Side-chain swaps in a nanobody against acylphosphatase

This site on acylphosphatase asks a binder to cover leucine side chains while satisfying the acidic, basic and amide groups around them. Burying a polar group costs it its water, so the binder has to offer a suitable partner in return. All structures and binding effects described here are model predictions, and experiments might show something different.

Target sequence: MTTNNNGQAEERRAKTVRVLIKGRIQGVFYRNWTVENARELGMNGWVRNRRDGSVEALFSGDTQLVDRMVEKCRCGPNGASVTGVQVHPSSETAGDGFQKKPTL

Starting nanobody: QVQLVESGGGLVQAGGSLRLSCAASGFTVSDYIMAWFRRAPGKEREFVAAIIGKKAIPYYTDSVKGRFTISRDHAKNTVSLQMNSLRPEDTAVYYCARHKGPSFSRSTSAIGYWGQGTRVTVSA

Computed backbone of the complex, before any changes:
């Protein structure tokens, strides 16, 4: 029955991912850039610096737009030198909106 | 007071075009995620298109990509849906919608305000 598929298809078109970004990315406004771009794509989630020099983010939203945000993270803002982006599925519940979190 | 008023619906032959307009009052359309949904006879409302963020990034359901174009006009405070190459299966009541919050979803549960709808009938 396609009626259940329509409702399930809408649910399947959303996902949440946890992303770990490595490179020369702290101190180049990477977190502010991430907030701006994630909000432009209508996402919930957060971004934070980690003490090991990486940046960690949670992106929750429409599957295609989450994928687009991840691809944007591979480039980052001017001055960033991204060397790796690790993407993991997540069941974490994102709050409403997209914000910075304290460094961990 | 938030109001959304759709116009531009009508009867058109398959292959034809229509342009829907949504006049908004009580808020600025560029500050919100604005969307079009449609309801075919006997079916539930389904997502058609949205326009997201300051850069006005458009997003479409697969069945209308390449045929429909969503746009907004800041000066007129309107959102429009240009519908080209219309098919009988595009027959529906079309609704302008404003999201409750800043995150995009194709679900009707994300919508805070609906217009009254404008009817589009596409004849074979």

Residues are numbered sequentially along each chain, without an antibody numbering scheme. At the start, the nanobody's CDR2 loop meets target Glu40, Leu41, Asp62 and Gln64, while CDR3 reaches target Arg13, Gly42, Asn44, Asp62, Leu65 and Asp96. Each variant makes one swap in the template, meaning the best design so far, and is compared with it.

Variant 1. Gly101Thr changes a CDR3 residue that has no lasting contact with the target. Predicted affinity is much higher, and this variant becomes the template. Threonine makes no lasting contact either, so the gain is probably indirect: its branched side chain may restrict a flexible loop to a shape that suits binding.

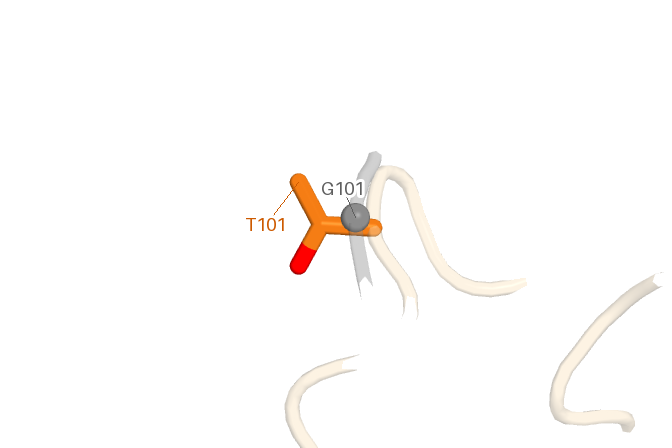
Gly101Thr is shown with the old residue gray and the new one orange, while target residues, blue in these close-ups, are too distant to appear. These views use one predicted model apiece and draw its polar contacts as dashes; the text goes by what most predictions agree on, which may be fewer bonds.

Variant 2. Lys55Ser shortens a CDR2 residue that rests against target Glu40 and hydrogen-bonds to it through the backbone. Predicted affinity is essentially unchanged, so the template stays. Serine keeps the backbone bond and trades the packing for a side-chain hydrogen bond to Glu40, while binder Tyr59 loses its bond to target Gln64. These changes may roughly cancel.

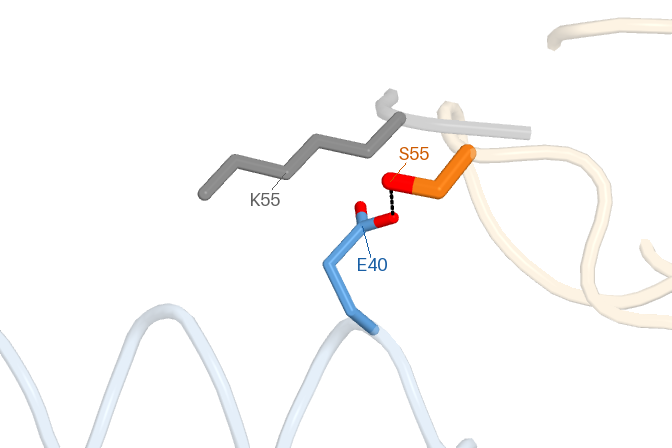
Lys55Ser is shown beside target Glu40.

Variant 3. Lys55His puts a ring in place of the same lysine beside target Glu40. This time predicted affinity is lower, and lysine is retained. Histidine preserves the backbone bond and the packing and adds a hydrogen bond to Glu40, so the contacts do not explain the decline. As with serine, an extra hydrogen bond brings no net benefit.

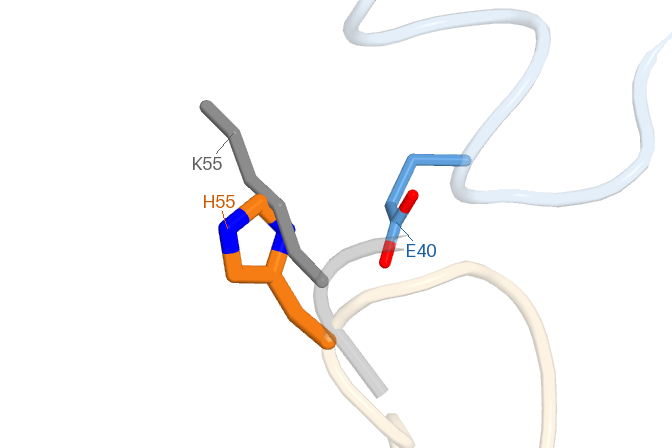
Lys55His is shown beside target Glu40.

Variant 4. Arg106Tyr replaces a CDR3 arginine that, in this template, forms a salt bridge with target Asp62 and lies against target Arg13 despite their like charges. Predicted affinity is much lower, and the swap is dropped. The tyrosine variant cannot be placed reliably, leaving its contacts unknown. Losing the salt bridge plausibly costs more than relieving the repulsion returns.

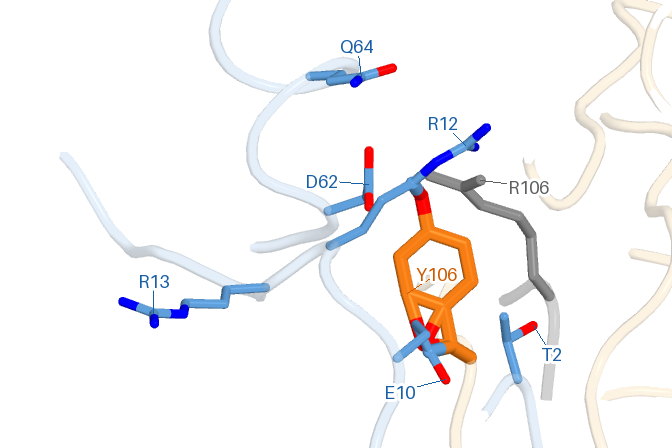
Arg106Tyr appears with target residues including Glu10, Arg13, Asp62 and Gln64.

Variant 5. Phe104Met alters a CDR3 residue that packs against target Asp62 and Leu65 and shares a backbone-to-backbone hydrogen bond with target Gly42. The result is far lower predicted affinity, so phenylalanine stays. Methionine keeps that bond and touches Gly42 and Leu65, but no longer Asp62, and binder Tyr59 loses its bond to target Gln64. A flexible chain probably fills this space less well than a flat, rigid ring.

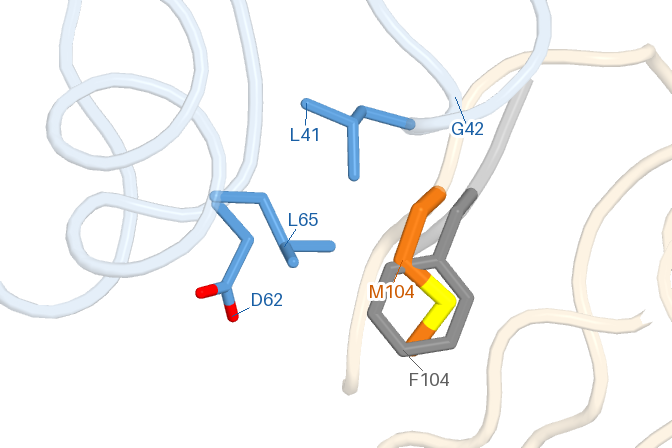
Phe104Met is drawn with target Leu41, Gly42, Asp62 and Leu65.

Variant 6. Arg106Glu reverses the charge of the residue that lies against target Arg13 and pairs with target Asp62. Predicted affinity falls sharply, and the template is kept. No dependable binding geometry emerges. Glutamate could in principle attract Arg13, but it gives up the salt bridge and may be repelled by Asp62.

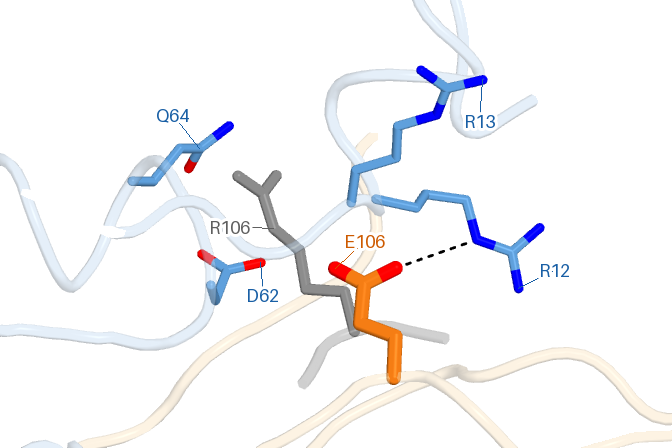
Arg106Glu is drawn with target Arg12, Arg13, Asp62 and Gln64.

Variant 7. Ala56Gly removes a methyl group from a CDR2 residue with no persistent target contact. Predicted affinity is higher, and the swap joins Gly101Thr in the template. Glycine only grazes target Glu40. Because it allows backbone angles that alanine disfavors, it may help the loop settle against the target.

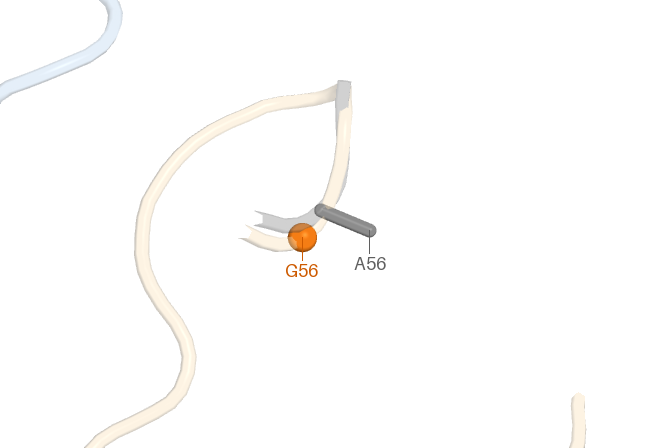
Ala56Gly is shown with no target residue near enough to draw.

Variant 8. Gly53Arg adds a long, charged side chain where CDR2 just brushes target Glu40. This variant has much lower predicted affinity and is set aside. Arginine makes only glancing contact with target Arg39 and Glu40, and binder Lys54 loses its backbone hydrogen bond to Glu40. The side chain seems to disturb the loop without gaining a salt bridge.

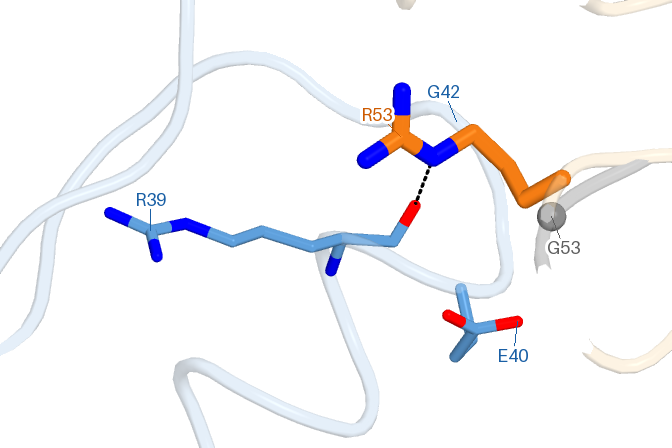
Gly53Arg appears with target Arg39, Glu40 and Gly42.

Variant 9. Ser107Gln lengthens a polar CDR3 residue that has no stable partner on the target. Predicted affinity stays about level, and serine remains. Glutamine just reaches target Glu10, apparently too lightly to matter.

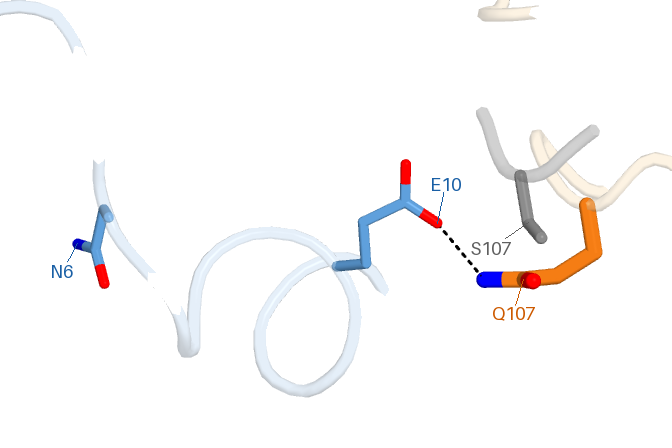
Ser107Gln appears with target Asn6 and Glu10.

Variant 10. Tyr59His changes a CDR2 residue that hydrogen-bonds to target Asp62 and sits against Asp62, Gln64 and Leu65. Predicted affinity rises, making this the new template. Histidine keeps all those contacts, and the binder's own Asp62, a framework residue, gains a hydrogen bond to target Gln64. The smaller ring may let neighboring groups approach more closely.

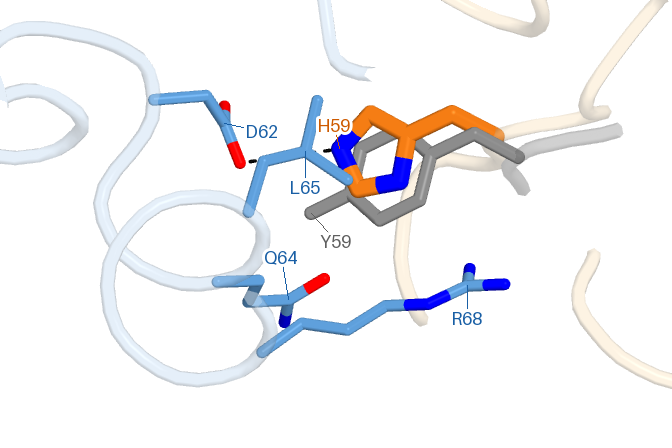
Tyr59His is shown with target Asp62, Gln64, Leu65 and Arg68.

Variant 11. Ser107Tyr puts a large aromatic group in place of the serine, which still makes no regular target contact. Predicted affinity is far lower, so the swap is not kept. Tyrosine scarcely meets target Arg13, while binder Ile57 in CDR2 loses its packing against target Glu40 and Leu41. Since glutamine is tolerated, the rigid bulk of the ring may be shifting how the nanobody sits.

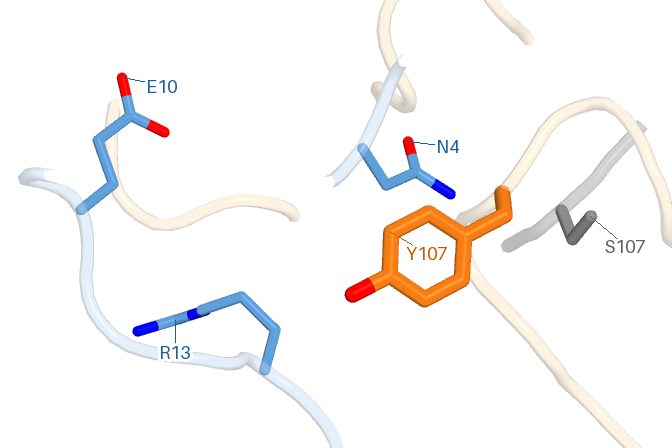
Ser107Tyr is shown with target Asn4, Glu10 and Arg13.

Variant 12. Arg106Tyr is now made in the current template, where arginine hydrogen-bonds to target Gln64 as well as pairing with target Asp62 and lying against target Arg13. Predicted affinity is again much lower, and arginine stays. Tyrosine bonds to the backbone of target Glu10 and packs against Glu10 and Arg13, while binder Ile57 loses contact with target Leu41. The new contacts apparently cannot replace the links to Asp62 and Gln64.

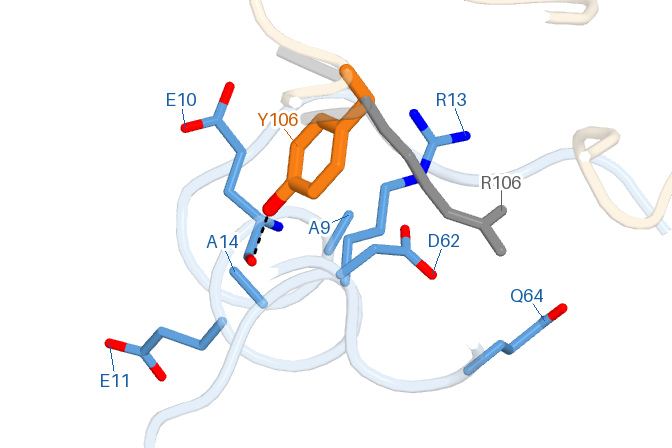
Arg106Tyr is drawn with target Ala9, Glu10, Glu11, Arg13, Ala14, Asp62 and Gln64.

Variant 13. Gly53Ala adds a methyl group to the glycine that skims target Glu40. Predicted affinity drops steeply, and glycine is retained. The modelled placement is too uncertain to assign contacts. That so small an addition fares like arginine suggests a need for glycine's backbone freedom or its lack of a side chain.

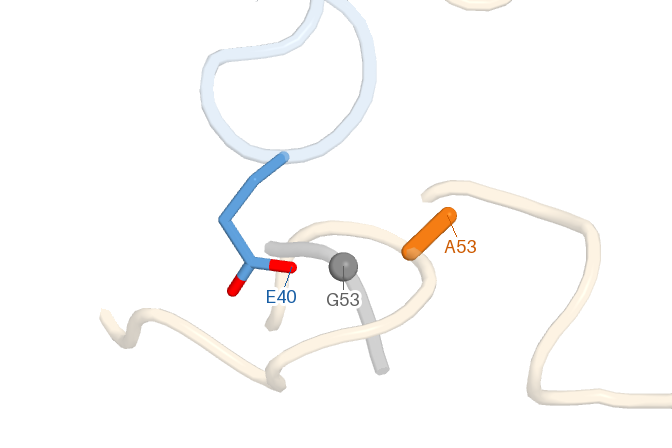
Gly53Ala is shown next to target Glu40.

Variant 14. Gly53Ser places a small polar side chain at the same point of light contact with target Glu40. Predicted affinity is lower, leaving the template as it is. Serine packs against Glu40 and binder Lys55 gains a salt bridge to it, but binder Lys54 and Lys55 lose their backbone bonds to that residue. The loop again seems disturbed, with the new contacts perhaps softening the loss relative to alanine and arginine.

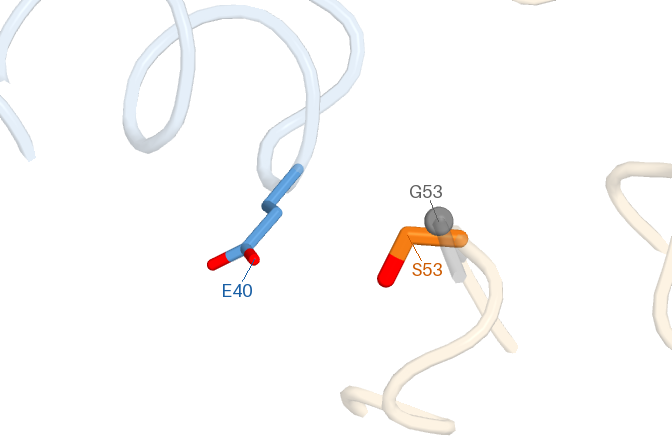
Gly53Ser is shown next to target Glu40.

Variant 15. Ser107Gly removes the side chain of the serine that has no consistent target contact. There is no appreciable change in predicted affinity, and the template stands. Glycine finds no steady partner either, suggesting that the serine hydroxyl contributes little.

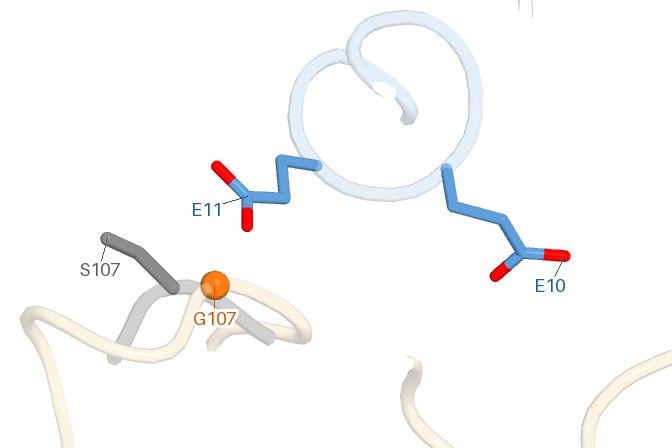
Ser107Gly appears with target Glu10 and Glu11.

Variant 16. Ser103Asp introduces a negative charge at a CDR3 residue that hydrogen-bonds to target Asn44. Predicted affinity is much lower, so serine is kept. No trustworthy arrangement of the complex results. Aspartate is larger and its charged side chain cannot donate a hydrogen bond, so it may break the link to Asn44 or bury an unpaired charge.

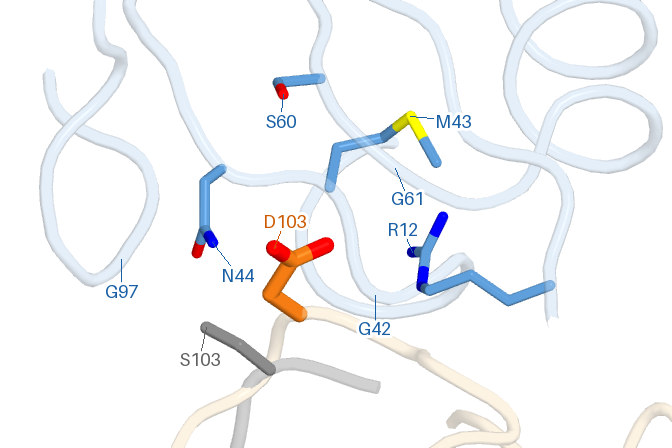
Ser103Asp appears with target residues including Gly42, Met43, Asn44 and Gly97.

The best design overall is variant 10, which carries Ala56Gly/Tyr59His/Gly101Thr and has much higher predicted affinity than the start, with a confidently modelled interface.

Final nanobody: QVQLVESGGGLVQAGGSLRLSCAASGFTVSDYIMAWFRRAPGKEREFVAAIIGKKGIPHYTDSVKGRFTISRDHAKNTVSLQMNSLRPEDTAVYYCARHKTPSFSRSTSAIGYWGQGTRVTVSA

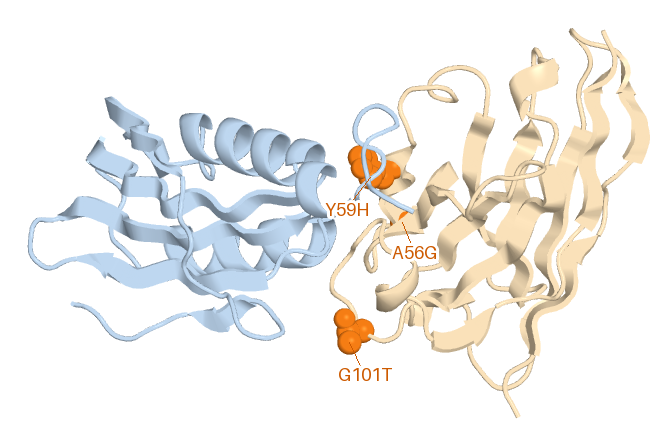
The final complex has the target in pale blue and the binder in pale orange, with side chains that differ from the start as orange spheres.

For this target, the predictions favor a CDR2 loop that presents the backbone of Lys54 and Lys55 to target Glu40, with hydrophobic Ile52 and Ile57 against target Leu41. Glycine is preferred at binder positions 53 and 56. At binder position 59, histidine supplies a compact, hydrogen-bonding ring beside target Asp62, and the framework aspartate reaches target Gln64.

In CDR3, they favor a small hydroxyl side chain at 103 for target Asn44, an aromatic ring at 104 against target Asp62 and Leu65, and arginine at 106 for target Asp62 and Gln64. Threonine is preferred over glycine at 101, even without steady contact. The binder swaps they argue against are adding a side chain at 53, histidine at 55, aspartate at 103, methionine at 104, removing the positive charge at 106, and a bulky ring at the otherwise tolerant 107.